Designing a minibinder against the ribonuclease P protein component of Fastidiosipila sanguinis

Target sequence: MNLEKLKKNYEFSKVFKSGKRQFGRELSIYFVKNKLAYNRLGFTTVKKYGNAVQRNRERRLLREAYRNLEPQLKHGYDIVIMGRNSEKISDYHSVRADMLKLFTRAKLLEETTEICSE

Starting binder sequence: DEEERVKRRLERFLARYASEWFVYVYKDGDGVAVFIVFVLKNGNDEEFTIEARAKDLKELYRKAVRKILRKVRENQ

Computed backbone of the complex, before any changes:
């Protein structure tokens, strides 16, 4: 499994400038097709006055949910996942559920259903 | 550095009107650009995005502020 971090200003700007977006309750995703055999990933959070500790926790939850879902993802995308401060306290389950929903809407999950039952 | 200073200046400006924000300042060719997402304090949970490009960071700041204020005005 190849996980690459978005590193260059150009790579980030391309996703924001040219990418598609899915908006959720806990997070938003921005994504664009790249020409690589693997995905590149960036995490960030929106800021809220006086809430740096919560932002760090939110980034950790996003990263852990992504690690759990990544085996189901298509390859060849640059993806930015932006955590949002909702009025409720986020937990891993709610973040993962929202992230899965957004990946489904974005058609970023593996499309093949040829999983053999044998 | 200078991009980080402009980013922080924009964040301080946004804090007057928004409950949540994200600011990304970057070099784009011979100039500079910014991408911003924010949610206004007005109780509406709608996200707004603005983008701006300029030849330098001073102009970029002014353009970004103008676009932010336009969204604020339109949603009062």
């Amino acid at each position: 499994m190849n996980l690459e971090k978005l590193k260059k200003n150009y790579e980030f700007s391309k996703v924001f400038k040219s990418g598609k977006r899915q908006f959720g309750r806990e997070l938003s995703i921005y994504f664009v097709k790249n020409k690589l055999a693997y995905n590149r990933l960036g995490f960030t959070t929106v800021k809220k006055y006086g809430n740096a500790v919560q932002r760090n926790r939110e980034r950790r939850l996003l990263r852990e949910a992504y690690r759990n879902l990544e085996p189901q993802l298509k390859h060849g995308y640059d993806i930015v996942i932006m955590g949002r401060n909702s009025e409720k306290i986020s937990d891993y389950h709610s973040v993962r559920a929202d992230m899965l929903k957004l990946f489904t809407r974005a058609k970023l999950l593996e499309e093949t259903t040829e999983i053999c039952s044998e | 550095d200078e991009e980080e200073r402009v980013k922080r200046r924009l964040e301080r400006f946004l804090a007057r009107y928004a409950s949540e924000w994200f600011v990304y300042v970057y070099k784009d060719g011979d100039g500079v650009a910014v991408f911003i997402v924010f949610v206004l304090k007005n109780g509406n949970d709608e996200e707004f995005t603005i983008e701006a490009r300029a030849k330098d960071l001073k102009e970029l700041y002014r353009k970004a502020v103008r676009k932010i204020l336009r969204k604020v005005r339109e949603n009062q």

All structures and effects on binding described here come from computer prediction and are at best reasonable estimates, since none has been measured.

1. The first mutant carries E20D, in the binder's first strand, and its predicted binding is weaker than that of the starting design. Glutamate 20 lies against the target's V46 and N85 and hydrogen-bonds to the backbone of N85. Aspartate keeps the charge but is one methylene shorter, so it may fall short of these partners, although the mutant cannot be placed reliably enough to check. The starting sequence remains the working design.

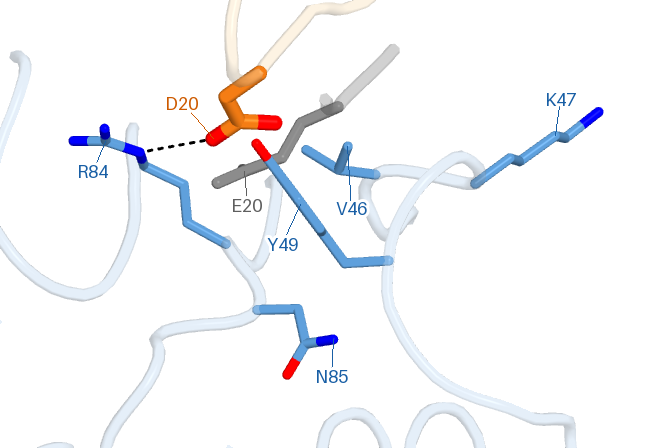
The E20D change near target V46, R84 and N85, with the old side chain in gray, the new one in orange and target residues in blue. Dashes in these pictures mark polar contacts in a single prediction; the discussion ignores those that don't recur across predictions.

2. F35L in the second strand is combined with T49E in the third, and the modelled interface deteriorates. The binder's F35 rests on two aromatic target residues, F16 and Y30, while its T49 only grazes the target's R21. Leucine gives up the flat ring, and glutamate adds a charge. With two changes and no dependable model of the complex, neither can be singled out, and both are dropped.

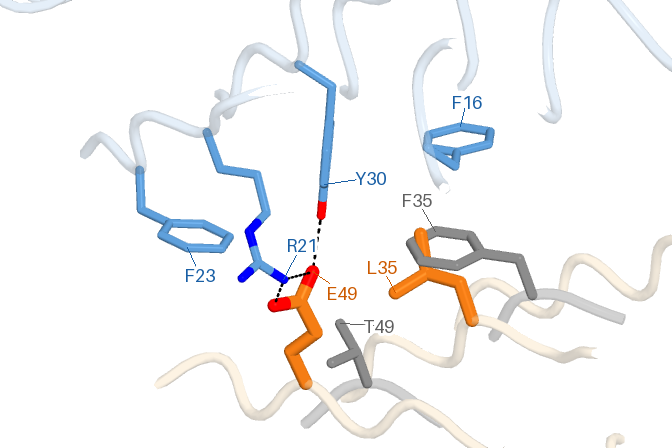
F35L and T49E, shown with target F16, R21, F23 and Y30.

3. F35M on its own is predicted to impair binding. Methionine is hydrophobic and flexible, but it lacks the broad face that phenylalanine presents to the target's F16 and Y30. The mutant's position on the target is uncertain, so a need for the ring is an inference. F35 stays.

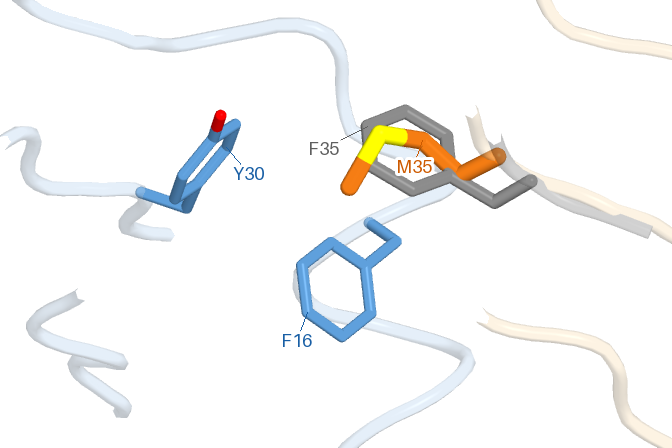
F35M beside target F16 and Y30.

4. With E11Y in the first helix and F35K in the second strand, predicted affinity falls. The binder's E11 lies along the target's K47 and forms a salt bridge with it, which tyrosine cannot do. Lysine at 35 would bring a charge to the aromatic patch of target F16 and Y30. Either could be costly, but no trustworthy arrangement emerges, and the pair is set aside.

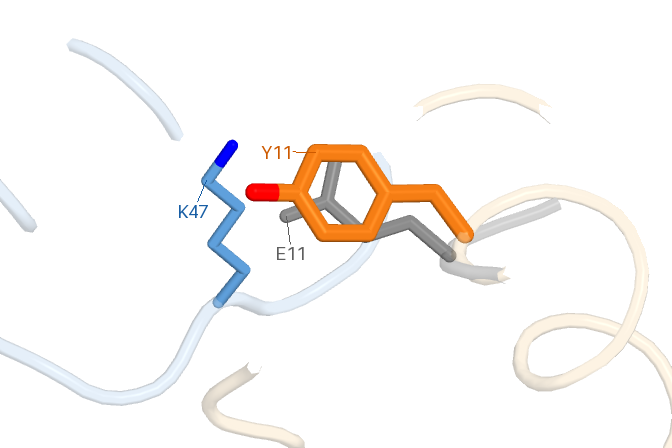
E11Y near target K47, with the mutant laid onto the earlier design's pose.

5. The loop change D45G leaves predicted binding about the same. In the working design, D45 holds the target's R84 through both a salt bridge and a backbone hydrogen bond. Glycine removes the charged side chain, so the known contacts do not explain the level result. The mutant's placement is also doubtful, making this thin evidence that D45 is dispensable. Aspartate is retained.

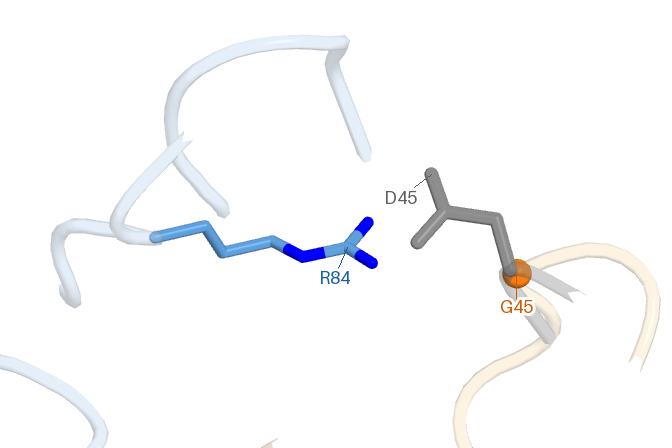
D45G next to target R84.

6. The next mutant, F22W with D28W, both in the first strand, is inferior by the score. The binder's F22 sits among the target's F16, T44, V46 and M82, where tryptophan may be too bulky. Replacing D28 removes the acid that pairs with the target's K17. The complex is too uncertain to reveal which matters more, and neither change is kept.

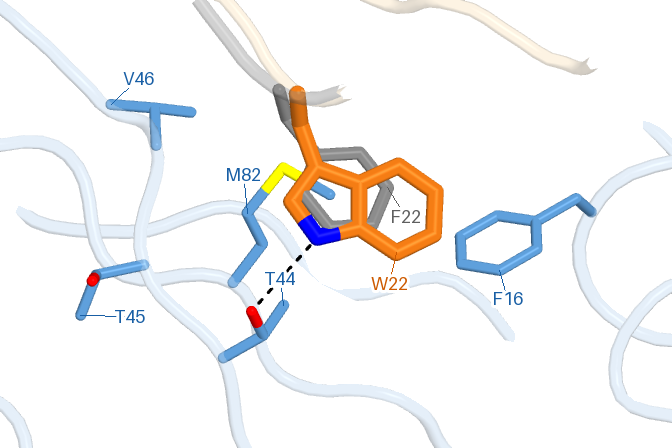
F22W among target F16, T44, V46 and M82.

7. S19A in the first strand comes together with E47Q in a loop, and predicted binding is much stronger. Serine 19 only brushes the target's K47 and K48, whereas the backbone of alanine 19 hydrogen-bonds to that of target Y49. Glutamine 47 loses the salt bridge to the target's R84 but still lies against F23 and R84 and hydrogen-bonds to S28.

Elsewhere, the binder's E20 leaves target N85 and forms salt bridges with K48 and R84, its D28 settles against target K17, and its D45 loses the backbone hydrogen bond to R84. The gain may come from this wider rearrangement, and this mutant cannot divide the credit between the two changes. It becomes the working design.

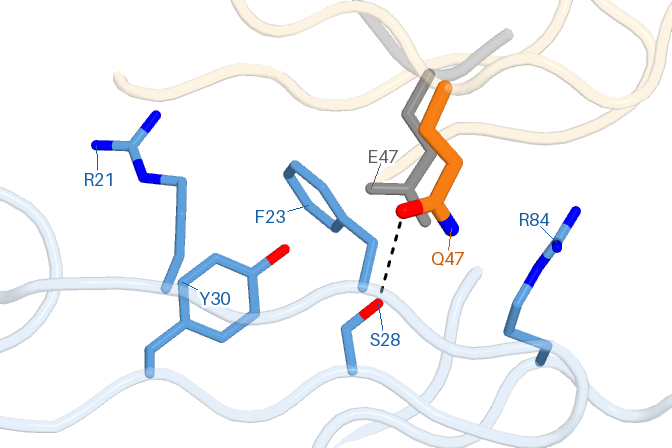
E47Q with target F23, S28 and R84 among the surrounding residues.

8. Combining E11K in the first helix with Y24Q in the first strand makes predicted affinity fall sharply. Lysine 11 would put a positive charge beside the target's K47, where there was a salt bridge. Tyrosine 24 covers F12, S13 and F16 on a target helix and hydrogen-bonds to the backbone of N9, and glutamine offers far less nonpolar surface. Both are plausible causes, with no reliable complex to decide between them. The working design is unchanged.

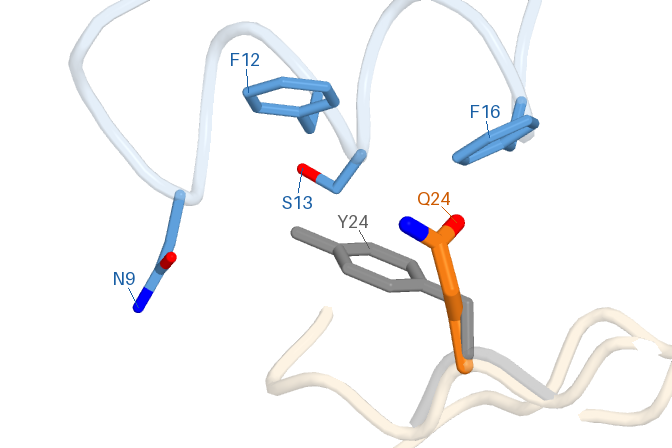
Y24Q near target N9, F12, S13 and F16, with the mutant laid onto the earlier design's pose.

9. F22L is predicted to impair binding severely. In the working design, F22 nestles against the target's F16, T44 and M82. Leucine is also hydrophobic, but it is smaller and not flat, and the model finds no convincing way to dock the mutant. Phenylalanine probably fits this site in shape as well as in chemistry, and it stays.

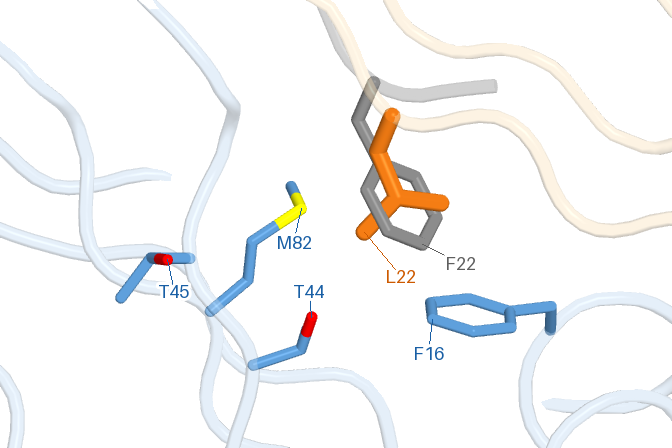
F22L among target F16, T44, T45 and M82.

10. Under Q47D, the modelled interface deteriorates badly. The binder's Q47 reaches the target's F23 and R84 and hydrogen-bonds to S28. Aspartate is shorter and charged, and although an acid near an arginine looks attractive, the mutant has no well-defined position on the target. Lost reach or the cost of shielding a charge from water beside F23 could be responsible. Q47 is kept.

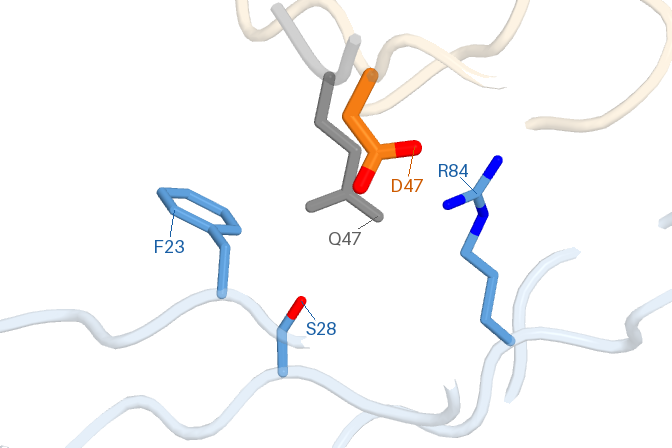
Q47D near target F23, S28 and R84.

11. At the same loop position, Q47Y makes little difference to predicted affinity. Tyrosine still lies against the target's F23 and R84, and it hydrogen-bonds to the backbone of G24 instead of to S28. The binder's E20 loses its salt bridge to target K48. The site appears to accept quite different uncharged side chains that can both pack and hydrogen-bond. With no clear gain, the working design keeps glutamine.

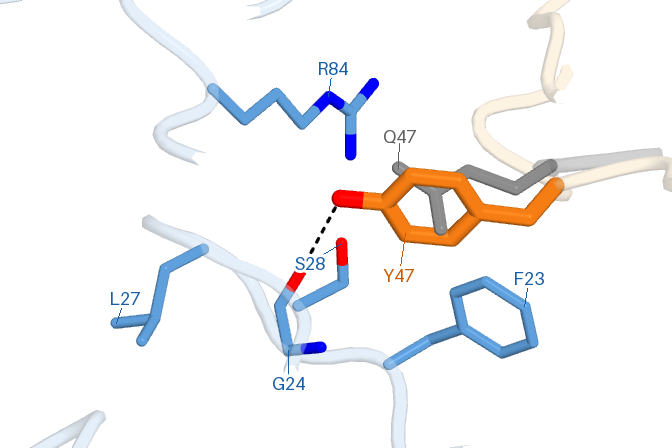
Q47Y with target F23, G24, S28 and R84.

12. When F35M is paired with E51Q in the third strand, predicted binding is weaker. Methionine 35 still meets the target's F16 and Y30 but loses phenylalanine's contact with R21. Glutamine 51 gives up a salt bridge to that same arginine and only skims F16. The binder's T49 now leans on R21, apparently without making up the loss. F35M was already unfavorable in mutant 3, so the cost of E51Q itself is unknown. Both are discarded.

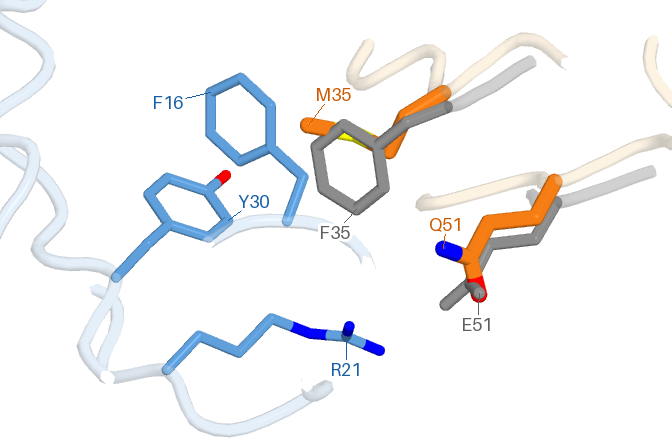
F35M and E51Q with target F16, R21 and Y30.

13. With Y24L in the first strand, the modelled interface improves. Leucine cannot make tyrosine's hydrogen bond to the backbone of target N9, but it packs against N9 as well as F12, S13 and F16. The binder's D28 no longer lies as closely against target K17. A compact hydrophobic side chain seems to suit this helix face well enough to outweigh the lost hydrogen bond. This mutant is the new working design.

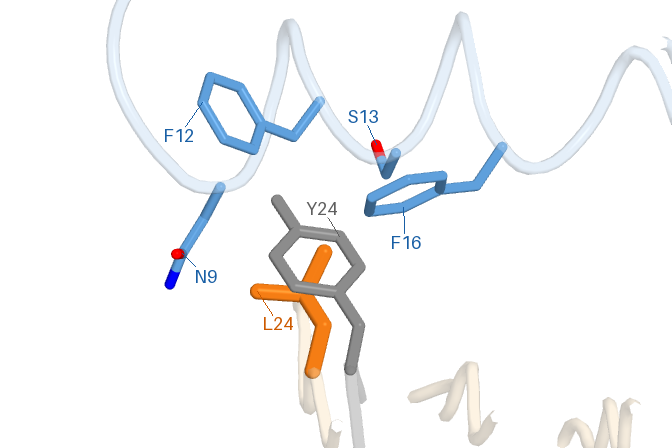
Y24L against target N9, F12, S13 and F16.

14. F22L is tried again, now alongside L24, and the mutant is far inferior by the score. As in mutant 9, taking the ring away from the target's F16, T44 and M82 leaves no credible model of the complex. The same result in two backgrounds strengthens the inference that this site needs more than leucine can supply. F22 remains.

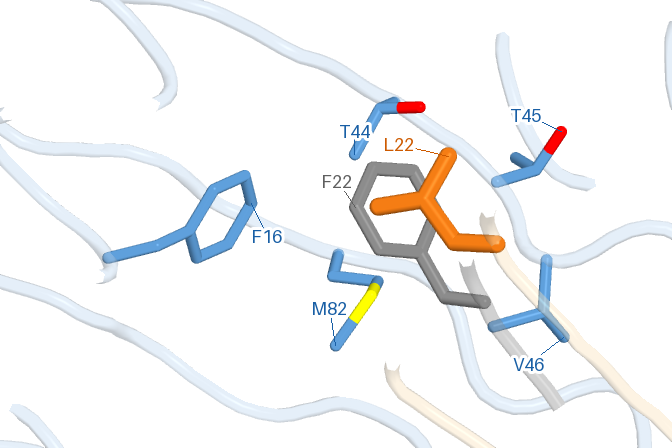
F22L with target F16, T44, V46 and M82.

15. For V37L, in the second strand, predicted affinity falls steeply. Valine 37 makes only glancing contact with the target's Y30. Leucine comes near V46 and M82 too, without packing firmly on any of the three. Meanwhile the binder's Y26 loses contact with target K17, and its T49 loses a hydrogen bond to target R21. Leucine may disturb the fit while gaining little, though these shifts hardly account for so large a drop. It is not adopted.

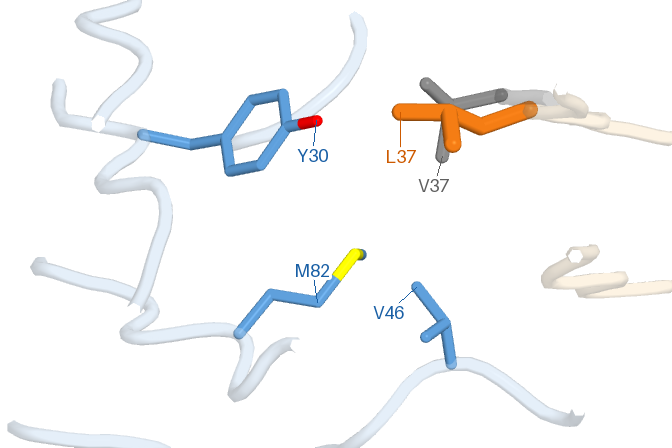
V37L near target Y30, V46 and M82.

16. E11D and V37L together give much weaker predicted binding. Aspartate 11 preserves the contact and salt bridge with the target's K47, and leucine 37 only grazes Y30. The binder's V25 gains a backbone hydrogen bond to target N9, but three links are lost: binder F35 to target Y30, Q47 to S28, and T49 to R21. Since V37L alone has a large cost, this mutant says little about E11D. Neither is carried forward.

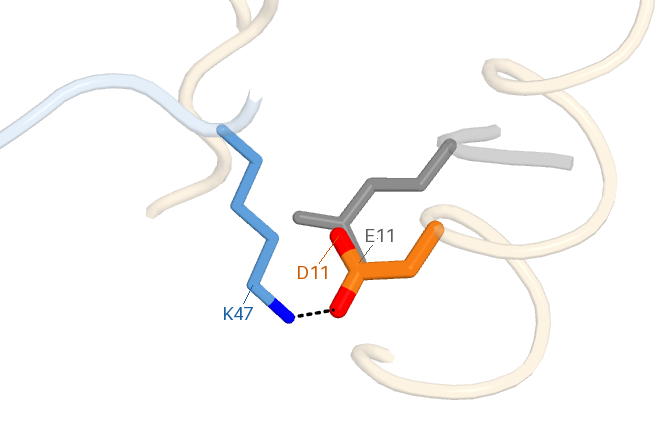
E11D beside target K47.

17. Taken alone, E11D is predicted to impair binding greatly. The shorter acid still touches the target's K47 and forms the salt bridge, so the local contacts do not explain the result. The losses lie further away, where the binder's E20 parts from target K48 and its Q47 no longer hydrogen-bonds to target S28. Perhaps holding K47 with a shorter side chain shifts the whole binder. E11 stays.

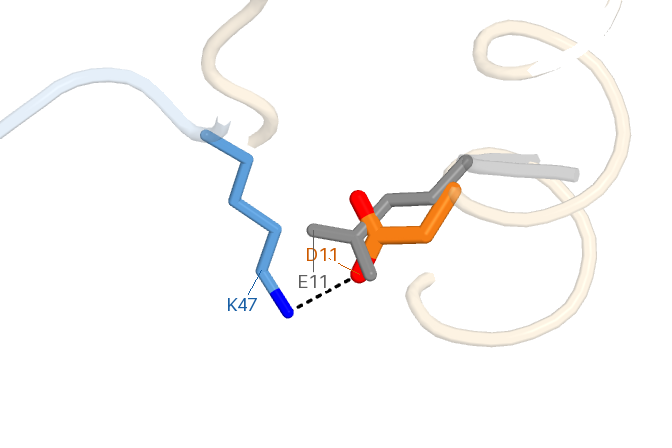
The single change E11D with target K47.

18. With V37Y in the second strand, predicted affinity rises substantially. Where valine hardly reached the target, tyrosine packs against V46 and M82 and hydrogen-bonds to R84. The binder's Q47 moves its hydrogen bond from target S28 to the backbone of G24, and its T49 gains contact with target F23. Given the result with leucine, simply enlarging the residue is not enough. The site probably rewards a long, flat ring with a polar tip. This mutant becomes the working design.

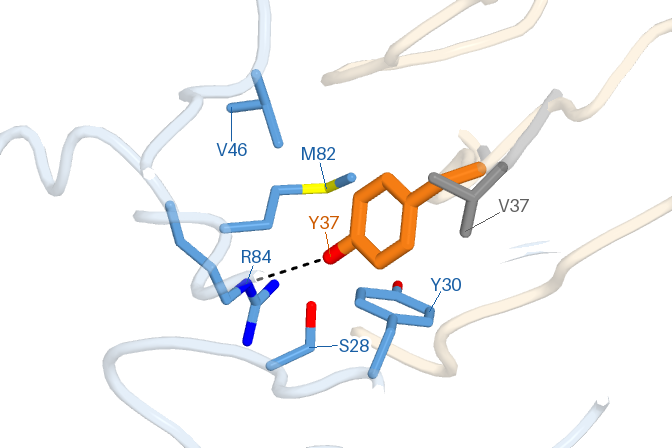
V37Y with target Y30, V46, M82 and R84.

19. Q47E restores the original loop residue, and the modelled interface deteriorates markedly. Glutamate keeps the contact with the target's F23, but loses both the packing on R84 and the hydrogen bond to G24. The binder's Y37 and D45 also lose their bonds to R84, and its Y26 separates from target K17. Glutamate and glutamine are nearly the same size, so the charge is the likely cause, perhaps by upsetting the arrangement around R84. This suggests that E47Q contributed to the gain in mutant 7. Glutamine is retained.

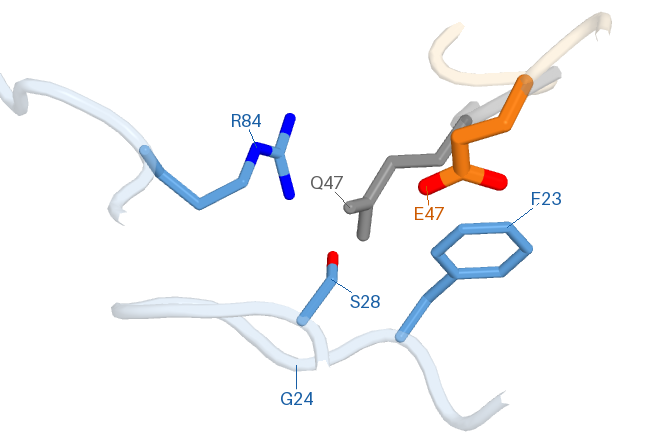
Q47E near target F23, G24, S28 and R84.

The best design overall is mutant 18, which carries S19A, Y24L, V37Y and E47Q. Its predicted binding is much stronger than that of the starting design, and its interface is modelled with confidence.

Final binder sequence: DEEERVKRRLERFLARYAAEWFVLVYKDGDGVAVFIYFVLKNGNDEQFTIEARAKDLKELYRKAVRKILRKVRENQ

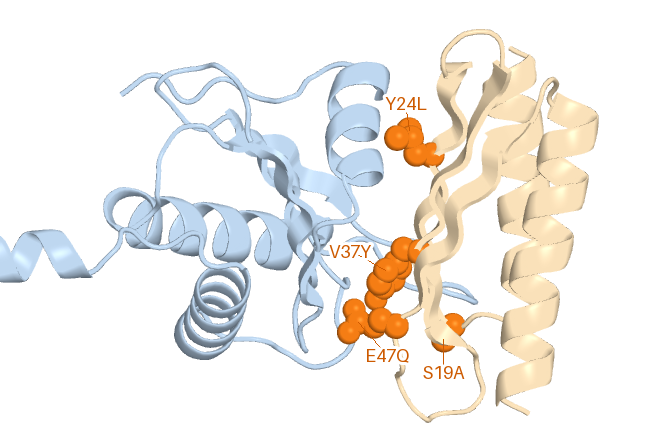
The whole final complex, with the target in pale blue, the binder in pale orange and the side chains that differ from the start as orange spheres.

The predictions favor a binder whose sheet covers the target's nonpolar surface with closely fitted side chains. That means phenylalanine at 22 against target F16, T44 and M82, phenylalanine at 35 against F16 and Y30, and leucine at 24 against the helix face from N9 to F16. At 37 they favor tyrosine, which packs on target V46 and M82 and reaches R84. At the sheet's edge, the binder's A19 and W21 make backbone hydrogen bonds to target Y49 and K47, although the contribution of A19 is never tested separately.

Around this center, the predictions favor full-length glutamates at 11, facing target K47, and at 20, facing K48 and R84. The binder's D28, D45 and E51 pair with target K17, R84 and R21, but the evidence that each is needed is weaker. Position 47, beside target F23 and R84, does best with an uncharged side chain that can pack and hydrogen-bond, such as glutamine or tyrosine.

The changes to avoid, by these predictions, are aspartate at 11 or 20, leucine at 22 or 37, loss of the ring at 35, and an acid at 47. Although the target offers many lysines and arginines, a negative charge appears to help only where its position and reach suit the site.